The binder covers a largely helical face of the ArpU family transcriptional regulator from Weissella ceti, where tyrosine, proline and methionine side chains lie among several glutamates. Every structure and binding effect described here comes from computation, not experiment.

Target: MALLPELDKRKTIDNVRYLFEKELPRLENMARVSLGSPTISNMPSSRPDGNGNDQKFTDAIWAKNIITNIKAACEYMPEPYRTMLKLRYFDKLTWQAIEERMYISERVGQKRIEQAFMYFAESFYETDDLRVNK

Starting binder, a 73-residue minibinder: EDRHLERYRQLFAMKRRIMRAQGRDASDEVRSMAAEADALLRQVDDMSEEALVAKFRELAERLARYIEERARD

Modelled complex:
């Protein structure tokens, strides 16, 4: 009924791909490093309010919240797009394994993942607007 | 396909409008609209296009009336 701005599909897809391929691994490292680094845990801060350890703990919580928002955005998406993103970026399957499991060709898989990125961009808007208008 | 994506985008935009209203007002009516928007988003695969359009229009009208009534206050 109401018309929304038309999206630049290529640029929107590129932004979502960058999030999953570059930013998500960085977020996962931030969440892990503050919680598990032996060097950090063995070097307590001299300040109780914590510039060092408290900042890294705060960064880890922030990273976990963003990852949670990524997962929540995926949960709104229709199938088969939701499953494809989860298998690729959270279960870390290869593209070949996904294609075999979902019974799709490489060409269909490439089109499907790009469409999945379009659905993701819409549901992730409140966290980070990856959409690009034409 | 692209028509389904456009419907999905419209539903999610509606949910965001309701959540903004909820942030300023915790009334039962806003909570009910938010719950319905979430339900529609979860059912988008399972509903016919006609059913989705009808529910979307009904929800949009509810939100518009709510906003108008709040503006008069």
């Amino acid at each position: 009924m109401a018309l929304l701005p038309e999206l630049d599909k290529r640029k929107t897809i590129d932004n979502v791909r960058y999030l999953f391929e570059k930013e998500l691994p960085r977020l996962e490292n931030m969440a892990r490093v503050s919680l598990g680094s032996p060097t950090i845990s063995n070097m307590p801060s001299s300040r109780p309010d914590g510039n060092g350890n408290d900042q890294k703990f705060t960064d880890a919580i922030w990273a976990k919240n963003i990852i949670t928002n990524i997962k929540a955005a995926c949960e709104y998406m229709p199938e088969p797009y939701r499953t494809m993103l989860k298998l690729r970026y959270f279960d870390k399957l290869t593209w070949q394994a996904i294609e075999e499991r979902m019974y799709i060709s490489e060409r269909v898989g490439q089109k499907r993942i790009e469409q999945a990125f379009m659905y993701f961009a819409e549901s992730f808007y409140e966290t980070d607007d990856l959409r690009v208008n034409k | 396909e692209d028509r389904h994506l456009e419907r999905y985008r419209q539903l999610f935009a509606m949910k965001r409008r309701i959540m903004r209203a909820q942030g300023r007002d915790a009334s039962d009516e806003v909570r009910s609209m938010a719950a319905e928007a979430d339900a529609l988003l979860r059912q988008v695969d399972d509903m016919s296009e006609e059913a989705l359009v009808a529910k979307f229009r009904e929800l949009a009208e509810r939100l518009a009336r709510y906003i108008e009534e709040r503006a008069r206050d």

The binder's first helix lies across target Met118, Tyr119 and Glu122, while its second runs past target Tyr76 and Pro78. Each design mutates the working design, the best so far, and is compared with it.

## Design 1

Y8H+F12Q+E58D alters two aromatics in the binder's first helix. Tyr8 contacts target Pro78, Tyr119 and Glu122, and Phe12 meets target Tyr76, Glu122 and Ser123; Glu58 has no steady partner. The variant is predicted to bind much more weakly and cannot be placed reliably. Smaller, more polar side chains probably cover this patch poorly.

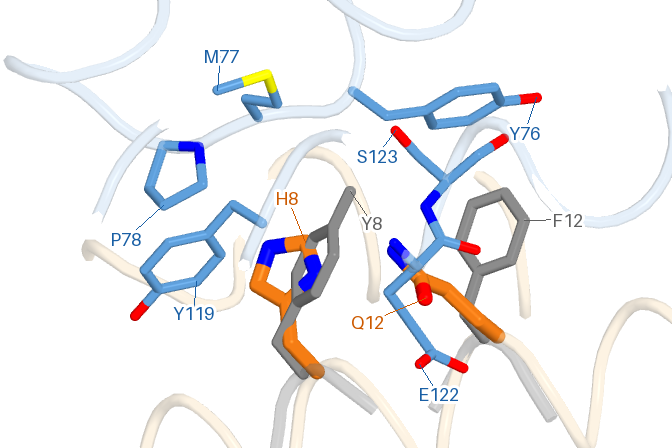
Y8H and F12Q overlaid on the earlier pose, with old side chains gray, new ones orange and target residues, including Tyr76, Pro78 and Tyr119, blue. Dashes in these pictures mark polar contacts in a single prediction; a bond that most other predictions lack is treated as absent in the text.

## Design 2

In L5T+F12R+D38M, the binder gives up Leu5, which rests against target Met118 and Tyr119, along with Phe12 and Asp38, both in contact with target Tyr76. The set is predicted to be strongly deleterious. No dependable pose emerges, perhaps because two hydrophobic contacts turn polar or charged.

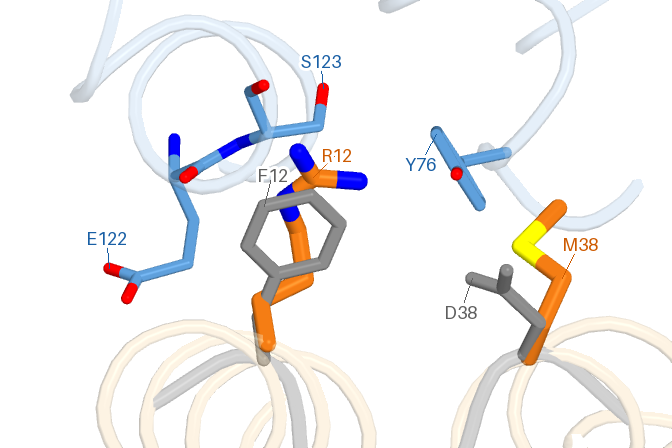
F12R and D38M overlaid on the earlier pose near target Tyr76, Glu122 and Ser123.

## Design 3

F12M+F56L+R57E pairs another replacement for binder Phe12 with two in the third helix, where Phe56 grazes target Met1 and Arg57 has no lasting contact. This variant is predicted to bind more tightly and becomes the working design.

Met12 keeps the phenylalanine's partners, Leu56 settles against target Met1, and Glu57 brushes it. Binder Tyr8 gains a hydrogen bond to target Ser123. Flexible, nonpolar methionine may fit more easily than the ring, though the credit cannot be divided.

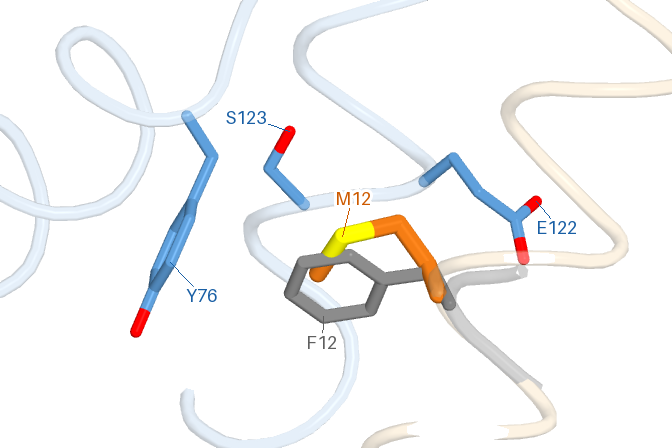
F12M beside target Tyr76, Glu122 and Ser123.

## Design 4

D2R+Y8M+R9H+L56A touches both ends of the binder. Asp2 forms a salt bridge with target Lys9, Tyr8 lies between target Pro78 and Tyr119, and Leu56 meets target Met1. Arg9 contacts target Leu4 and Leu7, hydrogen-bonds to the Pro5 backbone and pairs with Glu122.

A much weaker binder is expected, and its placement is uncertain. Losing the ring at 8 or bringing arginine near target Lys9 could each contribute.

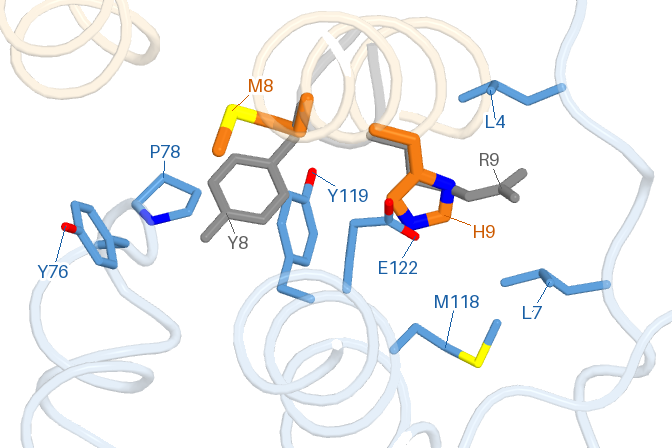
Y8M and R9H overlaid on the earlier pose among target Leu4, Leu7, Pro78, Tyr119 and Glu122.

## Design 5

Y8S+Q10R replaces binder Tyr8, which spans target Tyr76, Met77, Pro78, Tyr119 and Glu122, and Gln10, which rests against target Met1 and Leu4. Binding is predicted to be far weaker, with no trustworthy pose. Serine keeps a hydroxyl but probably leaves the ring's space empty.

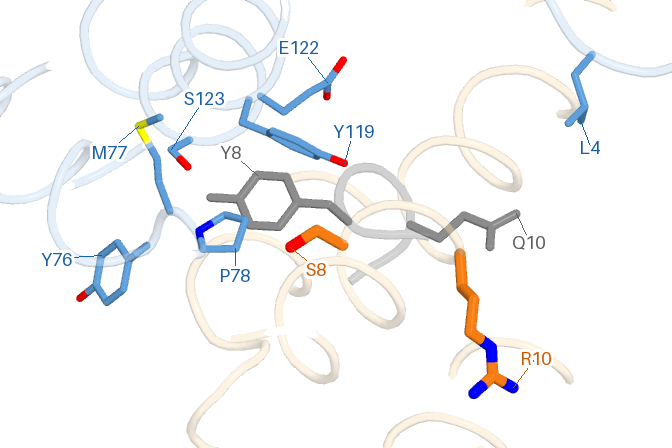
Y8S and Q10R with target Leu4, Tyr76, Pro78 and Tyr119.

## Design 6

E1D+H4N+R9I+R16Q changes binder Glu1, hydrogen-bonded to target Tyr81, and His4, which skims target Tyr119. It also replaces both arginines paired with target Glu122, of which Arg16 reaches Tyr125 and Glu126 too. The combination is predicted to be highly deleterious. The binder has no clear placement, plausibly because this acidic stretch loses both positive partners together.

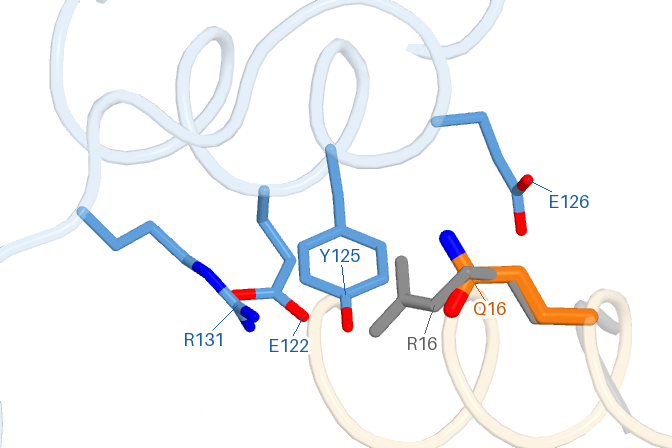
R16Q overlaid on the earlier pose near target Glu122, Tyr125, Glu126 and Arg131.

## Design 7

With R9N+K15E, the binder trades away Arg9, a partner of target Glu122, and Lys15, which lies against target Tyr76. It is expected to be a far weaker binder, and the complex is poorly defined. The added negative charge may be unwelcome on a face rich in glutamate.

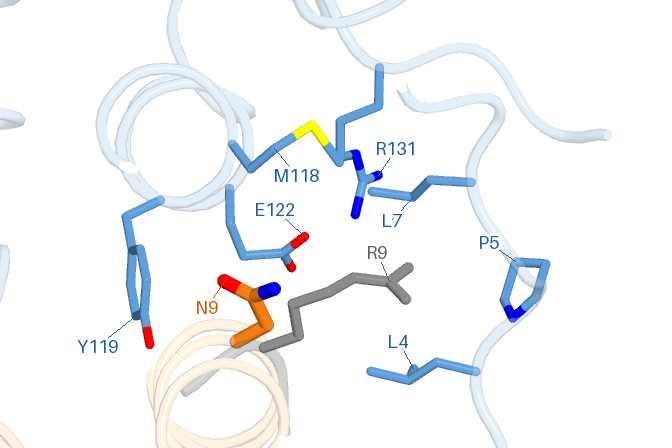
R9N overlaid on the earlier pose beside target Leu4, Pro5, Leu7 and Glu122.

## Design 8

Y8K+R16S exchanges the binder's ring beside target Pro78 and Tyr119 and its arginine beside target Glu122, Tyr125 and Glu126. The pair is predicted to bind much more weakly, with no convincing pose. Lysine would probably bury a charge at 8, while serine lacks arginine's reach.

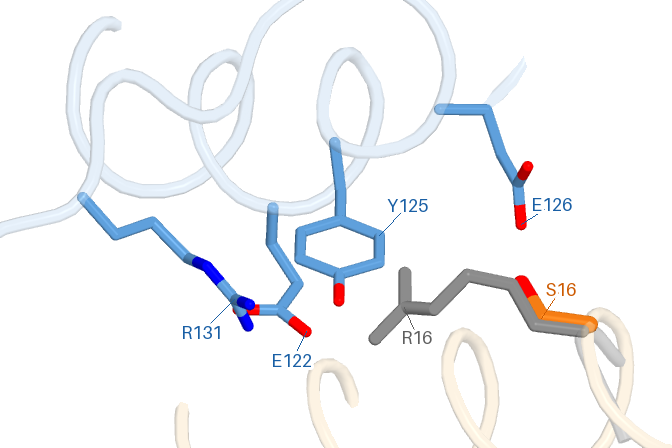
R16S overlaid on the earlier pose near target Glu122, Tyr125 and Glu126.

## Design 9

L5F+D38V alters binder Leu5, on target Met118 and Tyr119, and Asp38, now only in glancing contact with target Tyr76. These mutations are predicted to be beneficial and are carried forward.

Phe5 extends to target Leu7 and Glu122, Val38 sits against target Tyr76, and binder Arg42 gains a salt bridge and backbone hydrogen bond with target Glu75. Binder Arg16 loses its bonds to target Glu122, and Asp45 its hydrogen bond to target Glu79. Broader nonpolar contact and the new charge pair seem to outweigh those losses.

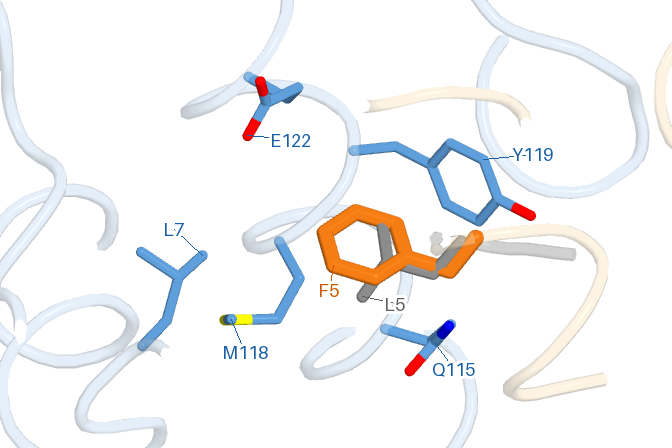
L5F among target Leu7, Met118, Tyr119 and Glu122.

## Design 10

F5K+Y8I+R9M+D45Y replaces the three binder residues clustered around target Tyr119 and Glu122, plus Asp45, which contacts target Pro78 and hydrogen-bonds to Tyr119. Predicted binding is far weaker, and the pose is unresolved. Removing both rings, one for a charged side chain, likely dismantles the hydrophobic center.

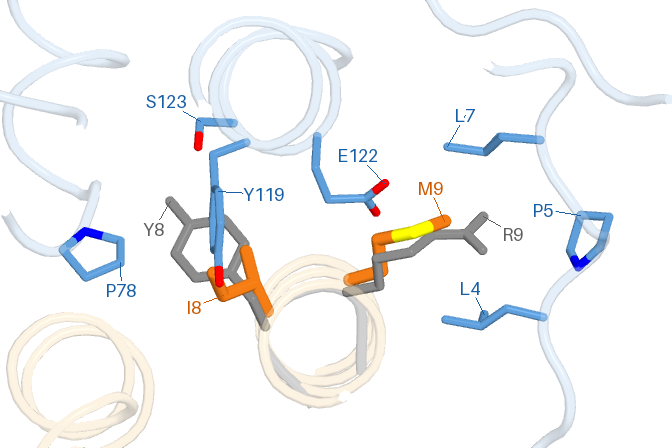
R9M and Y8I overlaid on the earlier pose with target Leu4, Pro78, Tyr119 and Glu122.

## Design 11

Q10N+M12P+R42E+L56N spans all three binder helices. Gln10 and Leu56 lie by the target's N-terminus, Met12 meets target Glu122 and Ser123, and Arg42 pairs with target Glu75. The result is expected to be a much weaker binder, without a reliable placement. Proline may distort the first helix, and Glu42 would face a like charge.

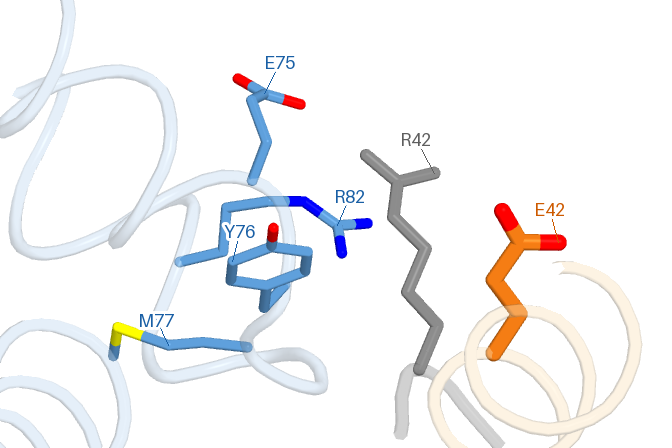
R42E overlaid on the earlier pose near target Glu75, Tyr76 and Arg82.

## Design 12

E1S+Y8F removes two of the binder's hydrogen-bonding groups: the Glu1 carboxylate, bonded to target Tyr81, and the Tyr8 hydroxyl, bonded to target Ser123. The variant is predicted to bind more tightly and takes over as the working design.

Ser1 has no steady partner, while Phe8 contacts target Tyr76 as well as Met77, Pro78, Tyr119 and Glu122. The ring appears to matter more than its hydroxyl, although either mutation could supply the gain.

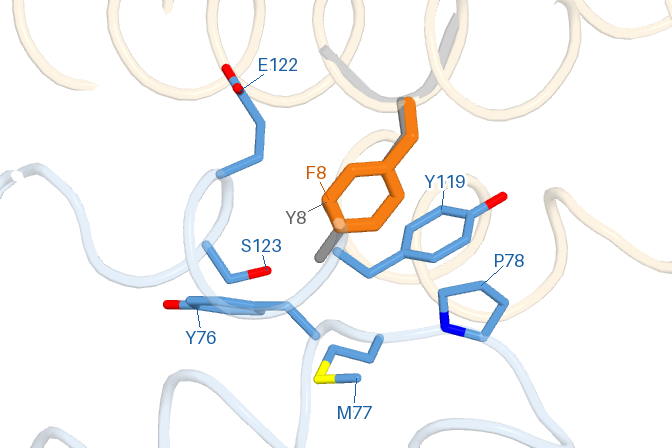
Y8F among target Tyr76, Met77, Pro78, Tyr119 and Ser123.

## Design 13

R9V+Q10L+D45L+L56K replaces binder Arg9, still paired with target Glu122; Gln10 and Leu56, both by target Met1; and Asp45, loosely touching target Pro78 and Tyr81. The set is predicted to be neutral and is not kept.

Val9 retains contact with target Leu4 and Glu122 but loses the polar bonds. Leu10 grazes target Leu4, Lys56 has no partner, and Leu45 lies against target Pro78 and Tyr81. Arg9 is thus replaceable here, perhaps because Leu45 compensates.

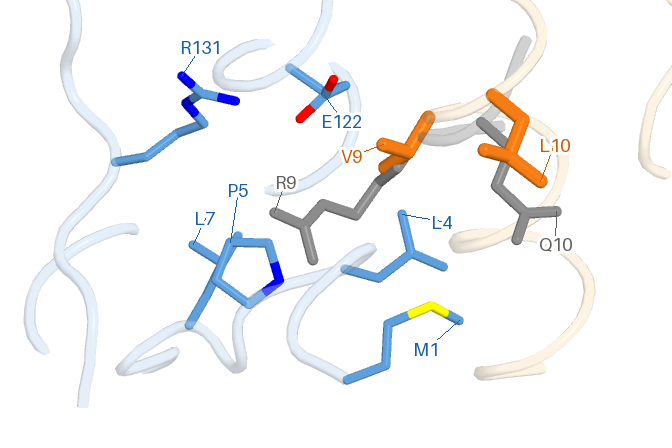
R9V and Q10L near target Met1, Leu4, Leu7 and Glu122.

## Design 14

F5I+F8Y changes the binder's two phenylalanines, which both touch target Tyr119 and Glu122. Together the mutations are predicted to be strongly deleterious.

Ile5 meets target Gln115, Met118 and Tyr119 but loses Leu7 and Glu122. Tyr8 regains its bond to target Ser123 and loses Tyr76. Since tyrosine served in earlier working designs, the smaller, branched isoleucine is the likelier cause.

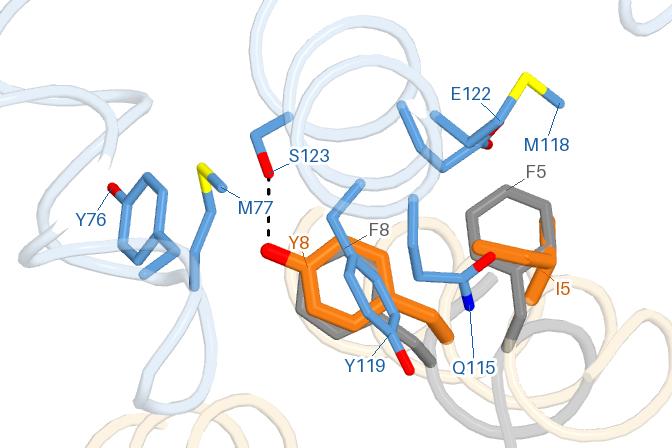
F8Y and F5I with target Tyr76, Met118, Tyr119, Glu122 and Ser123.

## Design 15

L11G+M14L+S48T+E61G involves binder residues with no steady target contact: two in the first helix, one in a loop and one in the third helix. The variant is expected to be a stronger binder and becomes the working design. None of the new residues gains a lasting contact, and binder Leu41 eases off target Tyr76, so the contacts do not explain the gain.

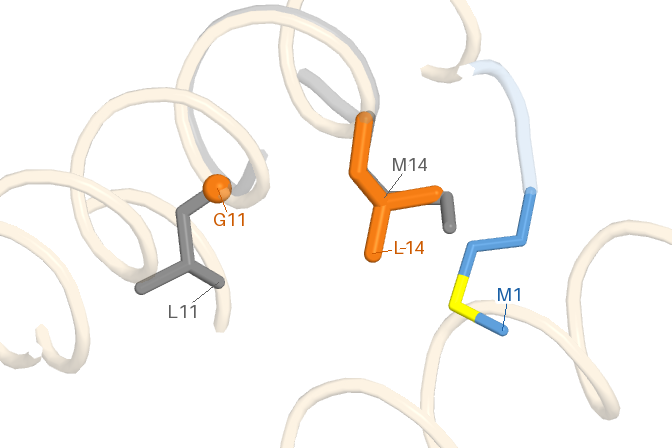
M14L and L11G with target Met1.

## Design 16

K15A+L41V shortens binder Lys15, on target Tyr76, and Leu41, which skims target Tyr76, Met77 and Pro78. Predicted binding is essentially unchanged, so the working design stays.

Ala15 loses contact, but Val41 and binder Met19 now meet target Tyr76, and binder Arg20 pairs with target Glu126. Neighbors seem able to make up for the lysine.

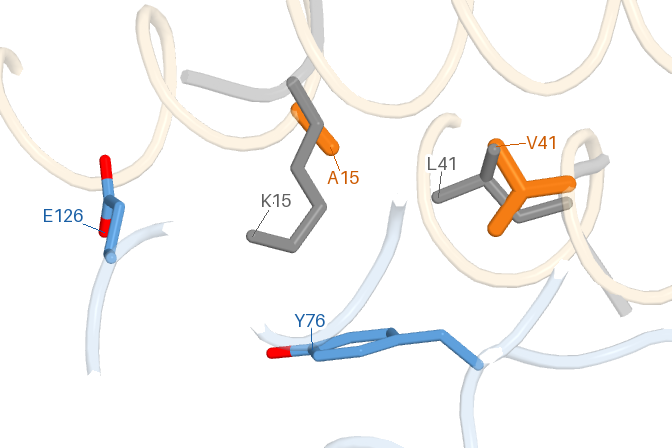
L41V and K15A near target Tyr76 and Glu126.

## Design 17

F5L+M12S restores leucine where binder Phe5 spans target Leu7, Met118, Tyr119 and Glu122, and replaces Met12, beside target Tyr76, Glu122 and Ser123. It is predicted to bind more weakly.

Leu5 keeps only target Met118 and Tyr119, Ser12 just reaches target Glu122, and binder Arg16 loses its salt bridge to target Glu126. Both smaller side chains probably leave surface uncovered.

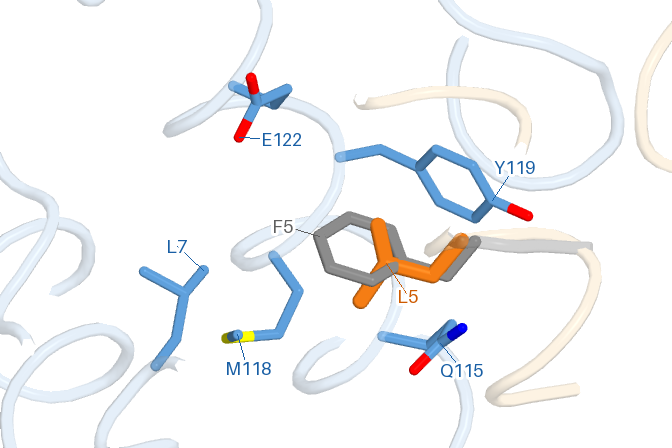
F5L with target Leu7, Met118, Tyr119 and Glu122.

## Design 18

H4S+F8S+M12W+V38F shrinks binder His4 and Phe8, both by target Tyr119, and enlarges Met12 and Val38, both against target Tyr76. A far weaker binder is expected, with no credible pose. Serine probably opens a cavity at 8, while the new rings may crowd target Tyr76.

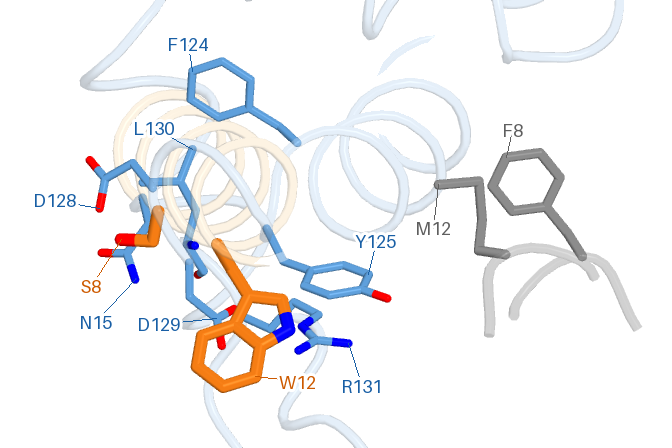
M12W and F8S overlaid on the earlier pose, with target Phe124, Tyr125, Asp128 and Arg131 drawn.

## What the target wants

The best overall is design 15, which accumulates the mutations of designs 3, 9, 12 and 15. It is predicted to bind much more tightly than the starting binder, with a confidently modelled interface.

Final binder: SDRHFERFRQGMALKRRIMRAQGRDASDEVRSMAAEAVALLRQVDDMTEEALVAKLEELAGRLARYIEERARD

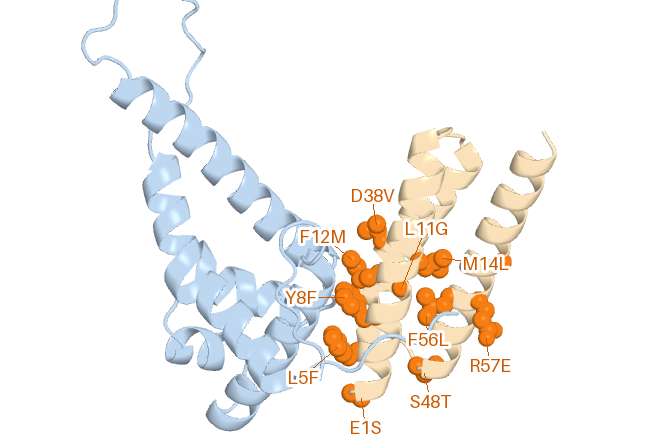
The final complex, with the target pale blue, the binder pale orange and side chains that differ from the start as orange spheres.

The predictions favor a hydrophobic center at binder positions 5, 8 and 12. Phenylalanine at 5 spans target Leu7, Met118 and Tyr119. Position 8, against target Tyr76, Met77, Pro78 and Tyr119, prefers phenylalanine or tyrosine; every other replacement came with a large predicted loss. Methionine suits 12, and valine at 38 adds cover for target Tyr76.

Around this center, the favored design pairs binder Arg9 with target Glu122, Arg16 with Glu126, Arg42 with Glu75, and Asp2 with Lys9. Binder Arg9 and Lys15 can each be replaced alongside other changes at little predicted cost.

The predictions argue against small or charged residues at 5 and 8, polar residues or proline at 12, and acidic residues at 15 or 42. Because the mutations always came in groups, these preferences remain inferences, best supported where several designs agree.